Engineer: The target is the ubiquinol-cytochrome c chaperone domain-containing protein from Sphingomonadales, possibly just one domain of it.

Target sequence: MLKWLQRRNAGTDGEARAAELYDEIVAVARRPDWYVEGGVPDSIDGRFDMVVLSLSLLLFRLEQDAEDARARALSSLLVERFAADMDGSFREIGIGDMVIGKHMGRAMQALGGRLGSYREALAADADPALLGAALARNVMRVEDAAPDWLTARVREEWARCTARPLSEILG

Starting minibinder: MRMYSWNLEVAFERFDRRKGESPRAARKALGVLFLQVGFAAPNMPKEKQEKLKRIMDDYLANPDNMEKVVRDLKRVLSS

This is the structural model for those sequences.
């Protein structure tokens, strides 16, 4: 049995691991090559879109072990940390407290279709054109297909995520 | 099985803890919960996705009963 699940404050130990993993997600999203070679706009929007993509890959990896309560806990804690980043951005632009829940709910609606598109595009038997279309729409915000470089790098990150055993992810 | 790719039990437990801290904390926690449901929903049957969306949209249009929206979400997620 895993020690941090057996503790009275198991969520507290999982919070520390979720913080480390979230830092990794952000570090991946901040790699300059997405923007220089990949064509992702180096703007507030492009950086946000890459964090969403990077987060999505780890969440999809954790879905492969959804029967494990620790994987489910990490998924919830990672989204909670993402929500905290969004909440900080809302306060910086003066959105009041009474609408914080409403703006987060609207953000949820905008992101749900994006996650579905990424999941479909990364399926083993997916039409190879789907990923380029999803990236063009969601991280480049253009109608043309994403460059081959960008799609290849995203597939590499997905392969890296799928290769991680759950024991490494849990720490 | 009724468990989806990332079972929301932890999300609801954390919401319950934080809602008691203050009215501001409760509203923020509800927003986080909605976001967590939204991330999980695409992995569910389409009928369940539509019910969850309707419940959250109805609350956002008239945010008057936090306990009811949470109860309704739990009911759909458990069905």
């Amino acid at each position: 049995m895993l020690k941090w699940l057996q503790r009275r404050n198991a969520g507290t130990d999982g919070e520390a691991r979720a913080a480390e993993l979230y830092d990794e997600i952000v570090a991946v999203a901040r790699r300059p090559d997405w923007y220089v070679e990949g064509g992702v706009p180096d703007s507030i929007d492009g950086r946000f879109d890459m964090v969403v993509l990077s987060l999505s890959l780890l969440l999809f990896r954790l879905e492969q072990d959804a029967e494990d309560a620790r994987a489910r806990a990490l998924s919830s804690l990672l989204v909670e940390r993402f929500a905290a980043d969004m909440d900080g951005s809302f306060r910086e632009i003066g959105i009041g407290d009474m609408v914080i829940g409403k703006h987060m709910g609207r953000a949820m609606q905008a992101l749900g279709g994006r996650l579905g598109s990424y999941r479909e595009a990364l399926a083993a038997d997916a039409d190879p054109a789907l990923l380029g279309a999803a990236l063009a729409r969601n991280v480049m915000r253009v109608e043309d297909a994403a460059p081959d470089w960008l799609t290849a790098r995203v597939r590499e990150e997905w392969a890296r995520c799928t290769a991680r055993p759950l024991s490494e992810i849990l720490g | 099985m009724r468990m989806y790719s990332w079972n929301l039990e932890v999300a609801f437990e954390r919401f319950d803890r934080r809602k008691g801290e203050s009215p501001r904390a409760a509203r923020k926690a509800l927003g986080v919960l909605f976001l967590q449901v939204g991330f999980a929903a695409p992995n569910m049957p389409k009928e369940k996705q539509e019910k969850l969306k309707r419940i959250m949209d109805d609350y956002l249009a008239n945010p008057d009963n936090m306990e009811k929206v949470v109860r309704d979400l739990k009911r759909v997620l458990s069905s």

Analyst: All structures and binding effects here are computed rather than measured, so they may be mistaken.

Engineer: What happens in the first round, with L35F in the binder's second helix?

Analyst: Computed binding goes up sharply. Leu35 lies against the target's Val79, Phe82, Ala83 and Met108. Phe35 keeps Val79 and Met108, trading the others for Leu59, Leu111, Gly112 and Leu115. This nonpolar patch plausibly suits a hydrophobic side chain, but leucine is hydrophobic too, and the whole binder shifts, so the gain may owe as much to the new seating as to the ring. This becomes the working design.

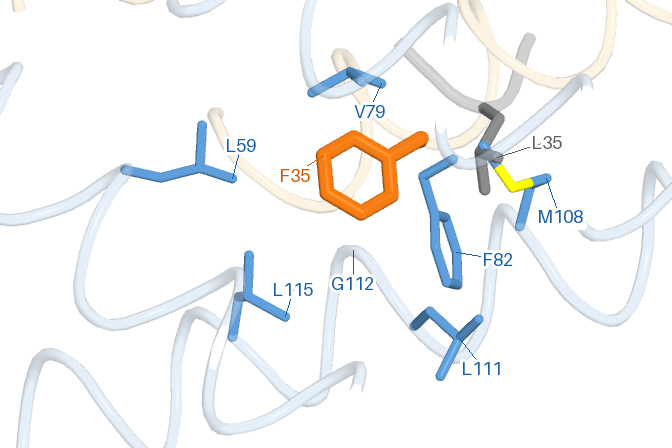
L35F among target residues including Val79, Met108 and Leu111, with the old side chain gray, the new one orange and the target's residues blue. The close-ups each come from a single predicted structure, whose polar contacts are dashed; the text counts only contacts that most of the models share.

Engineer: How about Q36R, next door?

Analyst: It is predicted to be deleterious, and is dropped. Gln36 only grazes the target's Val79, while Arg36 rests on it and hydrogen-bonds to Ser75, including its backbone. Meanwhile the binder's Met3 and Asn7 lose their hold on Ser75, so arginine may simply displace existing contacts.

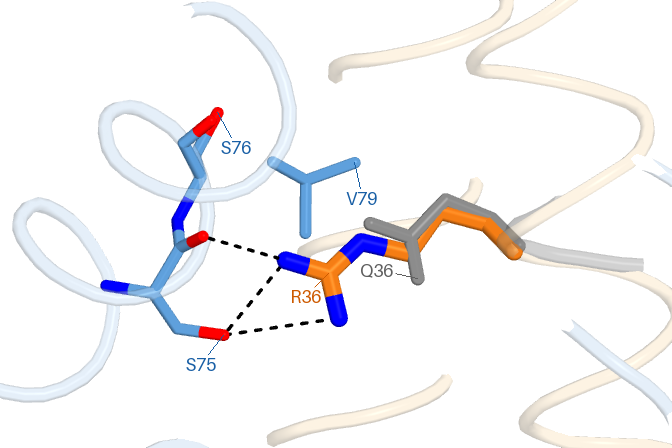
Q36R beside the target's Ser75, Ser76 and Val79.

Engineer: And Q36R together with P42A?

Analyst: The pair is predicted to be neutral, so neither is kept. Arg36 again bonds to the target's Ser75, and Ala42 settles against Gly116, which Pro42 only skims. Alanine may offset arginine's cost, but contacts also rearrange along the binder's first helix, leaving the cause uncertain.

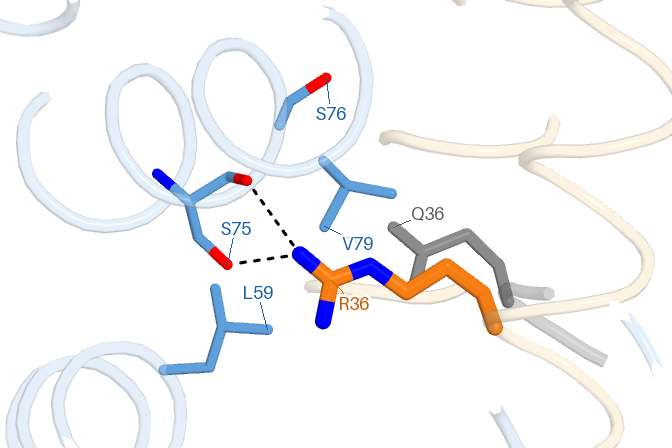
Q36R with the target's Leu59, Ser75, Ser76 and Val79.

Engineer: What does D57S do in the third helix?

Analyst: Computed binding goes down. Asp57 hydrogen-bonds to the target's Gln109, which the shorter serine hardly reaches, and the binder's Phe39 also loses a backbone hydrogen bond to the target's Arg119. Either loss could contribute. Asp57 stays.

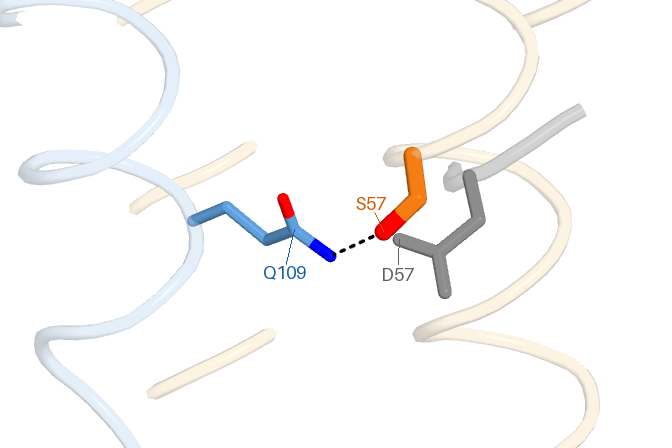
D57S opposite the target's Gln109.

Engineer: Suppose we combine K28I and L60I.

Analyst: That is predicted to be beneficial, and both enter the working design. In the second helix, Lys28 leans on the target's Asp87, whereas Ile28 meets Ala84, a natural partner for a compact nonpolar group. In the third, Ile60 touches the target's Gly105 and Arg106 just as leucine does. The binder's Arg18 also gains a salt bridge to Glu80, and its Arg24 a hydrogen bond to Ala84's backbone. Neither mutation can be credited alone.

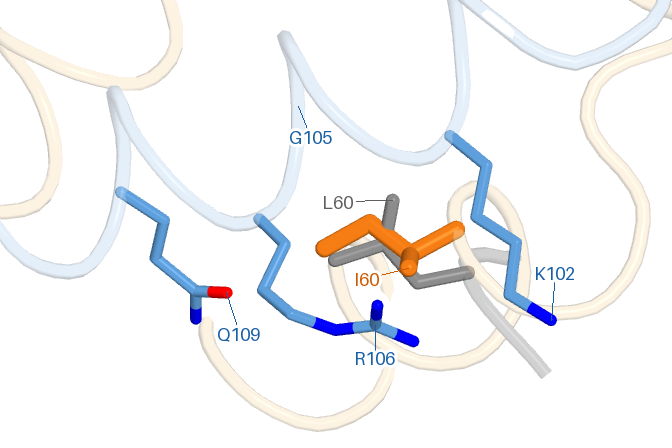
L60I near the target's Lys102, Gly105, Arg106 and Gln109.

Engineer: Where does R27N with F35D leave us?

Analyst: With a steep fall in computed binding, so both are discarded. In the second helix, Asn27 gives up arginine's salt bridge to the target's Asp87 and its contacts with Ile100 and Gly101. Asp35 hydrogen-bonds to the backbone of the target's Gly112, but puts a charge among Val79, Met108 and Leu111. Burying a carboxylate is usually costly, though either mutation could be responsible.

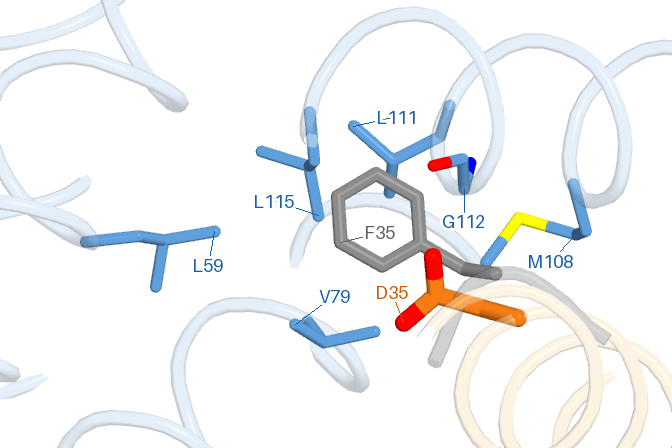
F35D amid target residues including Val79, Met108, Leu111 and Gly112.

Engineer: What about F39L and D57Y?

Analyst: Computed binding holds steady, and the working design stands. Phe39, in the second helix, spans the target's Phe60, Glu63, Gly112, Leu115, Gly116 and Arg119. Leucine retains Gly112, Leu115 and Arg119, without the backbone hydrogen bond, which suggests the full ring is dispensable. Asp57 only brushes the target's Gln109 in this design, and tyrosine does the same.

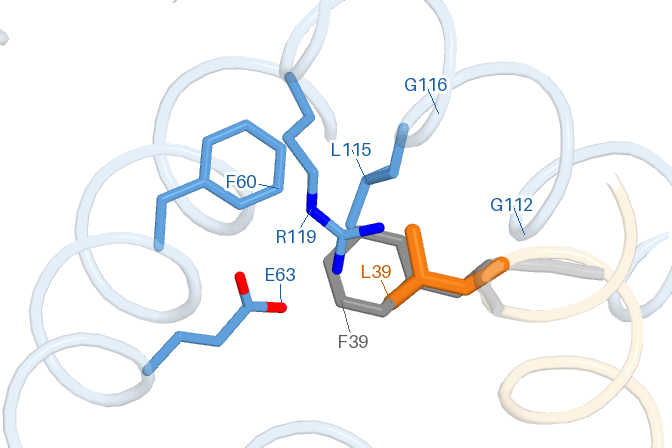
F39L facing target residues including Phe60, Gly112, Leu115 and Arg119.

Engineer: What if F35V is the only mutation?

Analyst: It is predicted to be neutral. Valine loses the target's Leu59, Gly112 and Leu115 but still covers Val79, Met108 and Leu111. Nonpolar contact with that core seems sufficient in this design, perhaps helped by Asp57 regaining its bond to the target's Gln109. Size alone therefore cannot explain phenylalanine's earlier advantage over leucine. Phe35 remains.

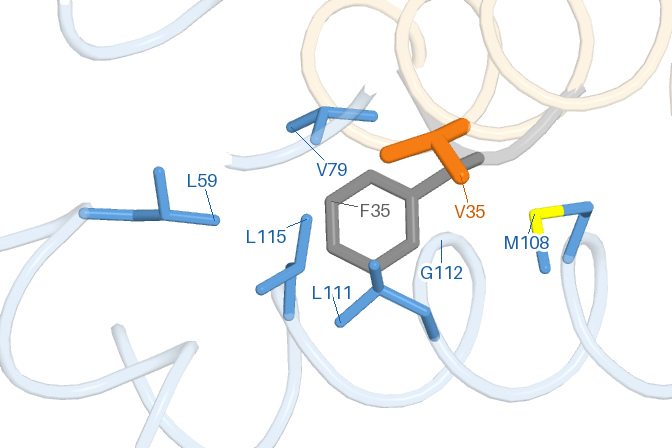
F35V against target residues including Val79, Met108 and Leu111.

Engineer: And F35R?

Analyst: The prediction is strongly deleterious, and it is rejected. No reliable placement of the binder emerges, so arginine's contacts cannot be read. Its charge is presumably hard to accommodate in the nonpolar patch that phenylalanine occupies.

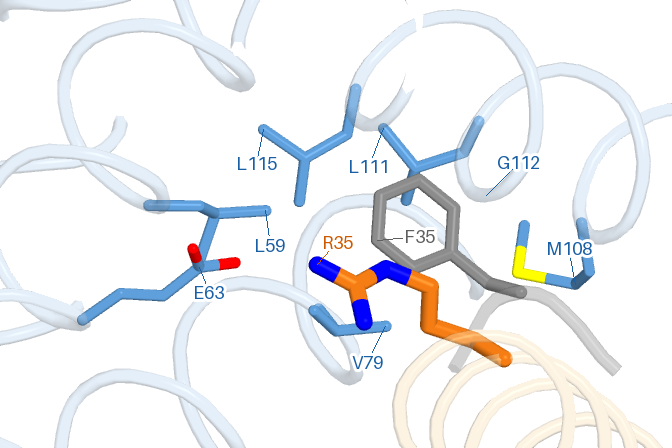
A tentative placement of F35R near target residues including Leu59, Glu63 and Met108.

Engineer: How does R18H fare alongside F35N?

Analyst: Computed binding drops a long way, and neither is adopted. His18, in the first helix, loses arginine's salt bridge to the target's Glu80 and finds no lasting partner. Asn35 touches the same target residues as valine, Val79, Met108 and Leu111, but with a polar amide. That fits a preference for nonpolar chemistry here, although the lost salt bridge may share the blame.

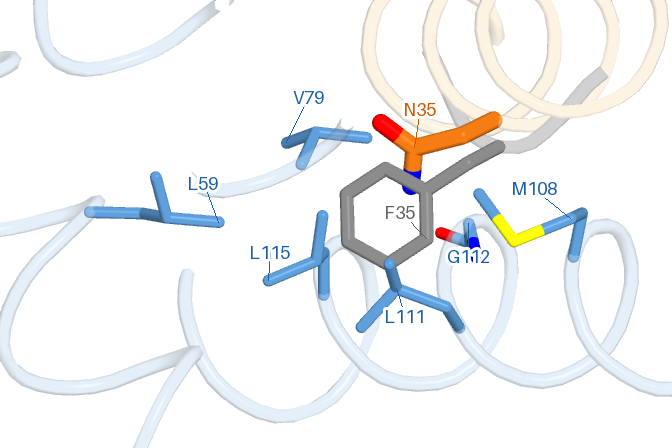
F35N next to target residues including Val79, Met108 and Leu111.

Engineer: Take F34L with F39T, both in the second helix.

Analyst: Together they are predicted to be neutral, and are left out. Leu34 keeps the target's Gly105 but lets go of Gln109, which the binder's Ile60 picks up. Thr39 has less reach than phenylalanine, yet preserves Gly112, Leu115 and the backbone bond to Arg119 on the target. Neither ring appears essential.

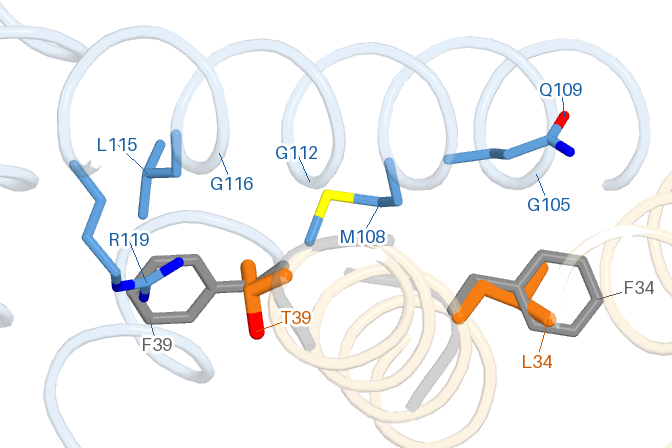
F39T and F34L with target residues including Gly105, Gln109, Leu115 and Arg119.

Engineer: Does K53Y in the third helix change anything?

Analyst: Computed binding is essentially level. Tyrosine lies against the target's Gln109, which lysine only skirts, and the binder's Asp57 hydrogen-bonds to that glutamine. The added contact apparently counts for little, so Lys53 stays.

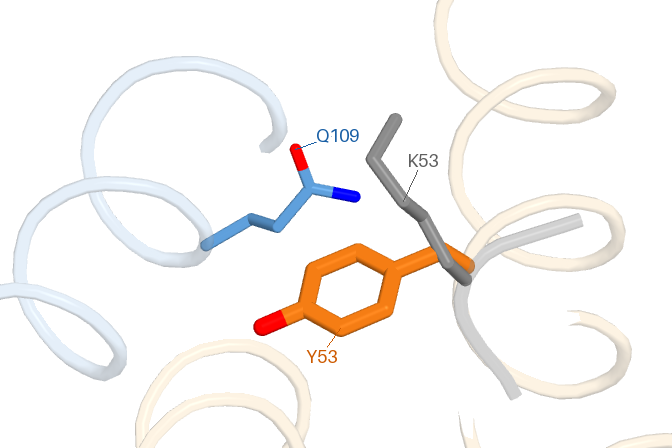
K53Y beside the target's Gln109.

Engineer: What comes of I28Y?

Analyst: A large drop in computed binding, so Ile28 is retained. Tyrosine keeps the target's Ala84 and adds a hydrogen bond to Asp87. However, the binder's Arg24 loses both its salt bridge to Asp87 and its bond to Ala84's backbone. The bulky ring probably crowds out a more useful neighbor.

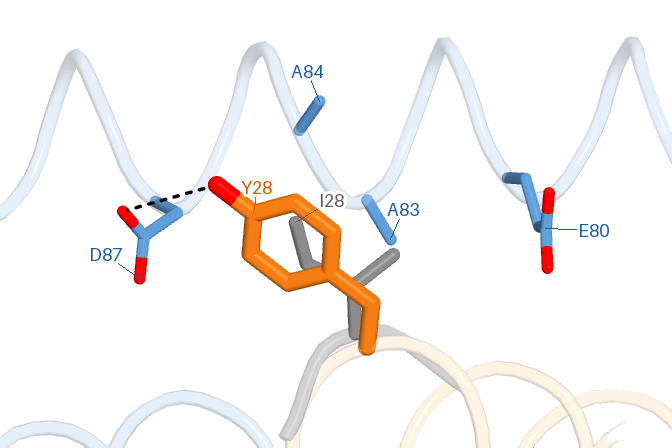
I28Y by the target's Glu80, Ala83, Ala84 and Asp87.

Engineer: What is the verdict on W6G plus G38Q?

Analyst: Computed binding goes up, and both join the working design. In the first helix, Trp6 rests on the target's Ala66 and Arg72, while glycine leaves only a faint touch on Arg72. In the second, Gly38 sits loosely by the target's Gln109, Gly112 and Gly113, and glutamine makes firmer contact with Gln109 and Gly112. Target glycines leave room that a side chain can fill, and glutamine favors a helix more than glycine does. Still, the effects of the two mutations cannot be separated.

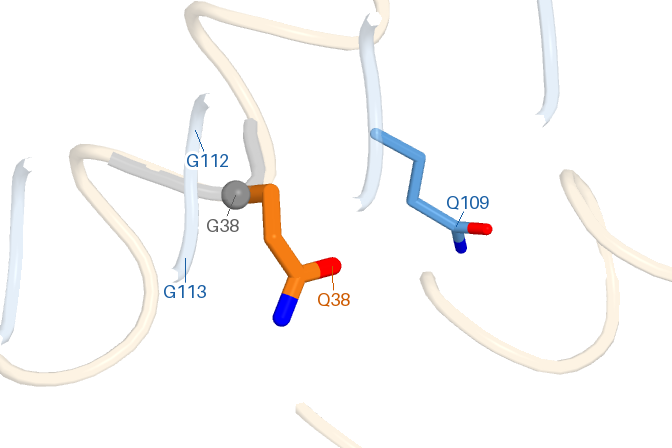
G38Q opposite the target's Gln109, Gly112 and Gly113.

Engineer: How do V10F and F39A do together?

Analyst: They are predicted to be severely deleterious, and are set aside. In the first helix, Val10 touches the target's Arg72, whereas Phe10 moves to Ser76. Ala39 keeps none of the ring's contacts, and the binder's Arg27, Phe34 and Met56 lose contacts too. The disturbance looks widespread, and this round cannot assign it to one mutation.

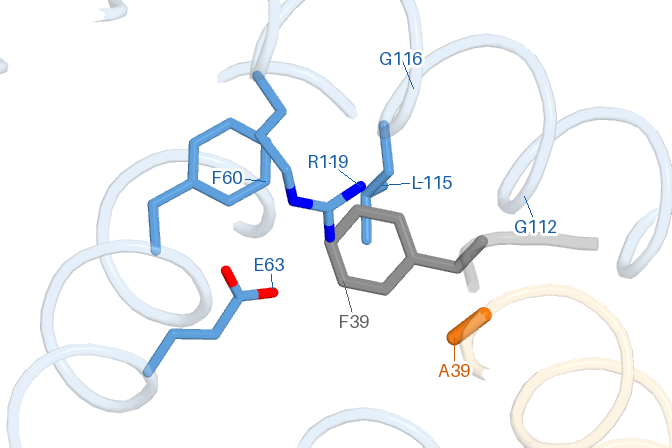
F39A with target residues including Phe60, Gly112, Leu115 and Arg119.

Engineer: And F39A paired with Q36Y?

Analyst: That comes out neutral in the predictions, so the working design is unchanged. Here Ala39 holds the target's Gly112 and the backbone bond to Arg119. Tyr36 reaches Ser75's backbone and lies on Val79, which glutamine only grazes. Tyrosine may compensate for the missing ring, or position 39 may simply tolerate a small residue.

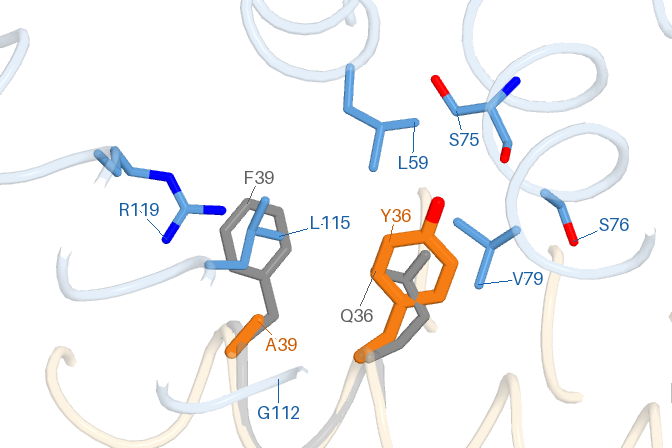
F39A and Q36Y with target residues including Ser75, Val79, Gly112 and Arg119.

Engineer: What does V10F do by itself?

Analyst: Computed binding goes down, though less than when F39A accompanies it. Phenylalanine exchanges the target's Arg72 for Ala73, Ser76 and Leu77, while the binder's Ile28 moves from Glu80 toward Asp87. The larger group may nudge the binder out of its preferred seating. Val10 stays.

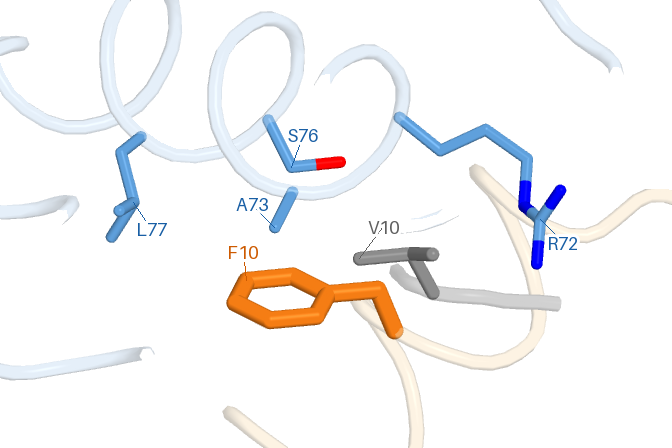
V10F among the target's Arg72, Ala73, Ser76 and Leu77.

Engineer: What about M3Y, in the loop before the first helix?

Analyst: It is predicted to be neutral, and is not kept. Neither methionine nor tyrosine makes a persistent target contact in this design, which probably explains the indifference.

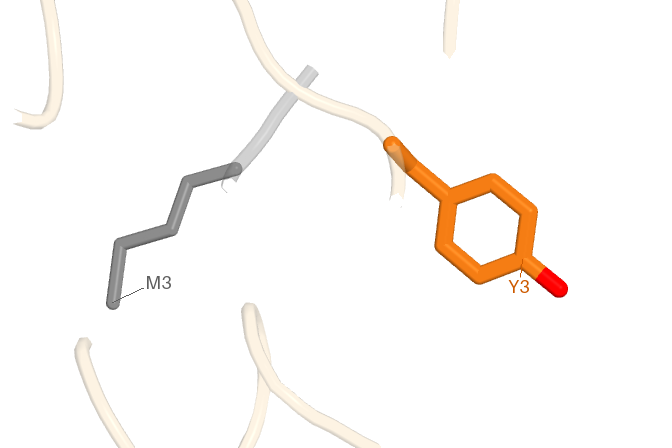
M3Y, with the old binder laid onto the new pose and no target residue near enough to draw.

Engineer: Which design is best overall?

Analyst: The one carrying W6G, K28I, L35F, G38Q and L60I. Its predicted binding is far better than the starting design's, and its interface is modelled with confidence.

Final sequence: MRMYSGNLEVAFERFDRRKGESPRAARIALGVLFFQVQFAAPNMPKEKQEKLKRIMDDYIANPDNMEKVVRDLKRVLSS

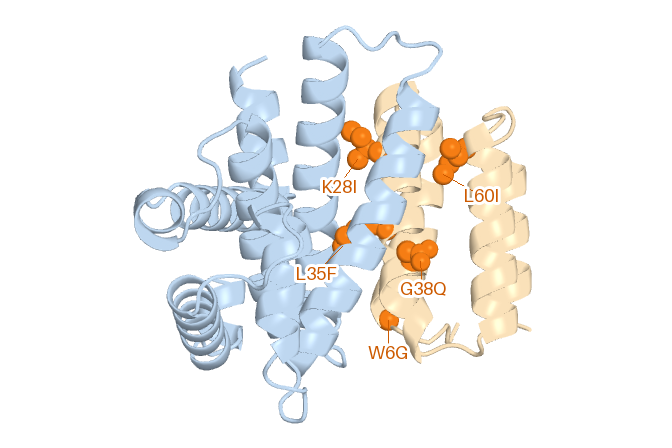
The whole final complex, with the target pale blue, the binder pale orange and side chains that differ from the start shown as orange spheres.

Engineer: So what does this target want from a binder?

Analyst: The predictions favor an interface built around the binder's second helix, with a nonpolar residue at position 35 against the target's Val79, Met108 and Leu111. Phenylalanine is the best supported, with valine comparable in the design where it appears. Position 39, facing the target's Gly112, Leu115 and Arg119, keeps phenylalanine but accepts smaller residues in some combinations. Compact hydrophobic side chains suit position 28, by the target's Ala84, and position 10, by Arg72.

Around that core, the favored design pairs binder Arg14 and Arg18 with target Glu80, and binder Arg24 and Arg27 with target Asp87. Its Gln38 and Asp57 meet the target's Gln109, and its Ile60 lies on Gly105 and Arg106, though Gln38 and Ile60 are supported only as parts of pairs.

The predictions argue against charged or polar groups at binder position 35, bulky rings at 10 and 28, serine at 57 and arginine alone at 36. They also favor preserving the arginine salt bridges, since a new hydrogen bond can come at the expense of a neighbor's existing contacts.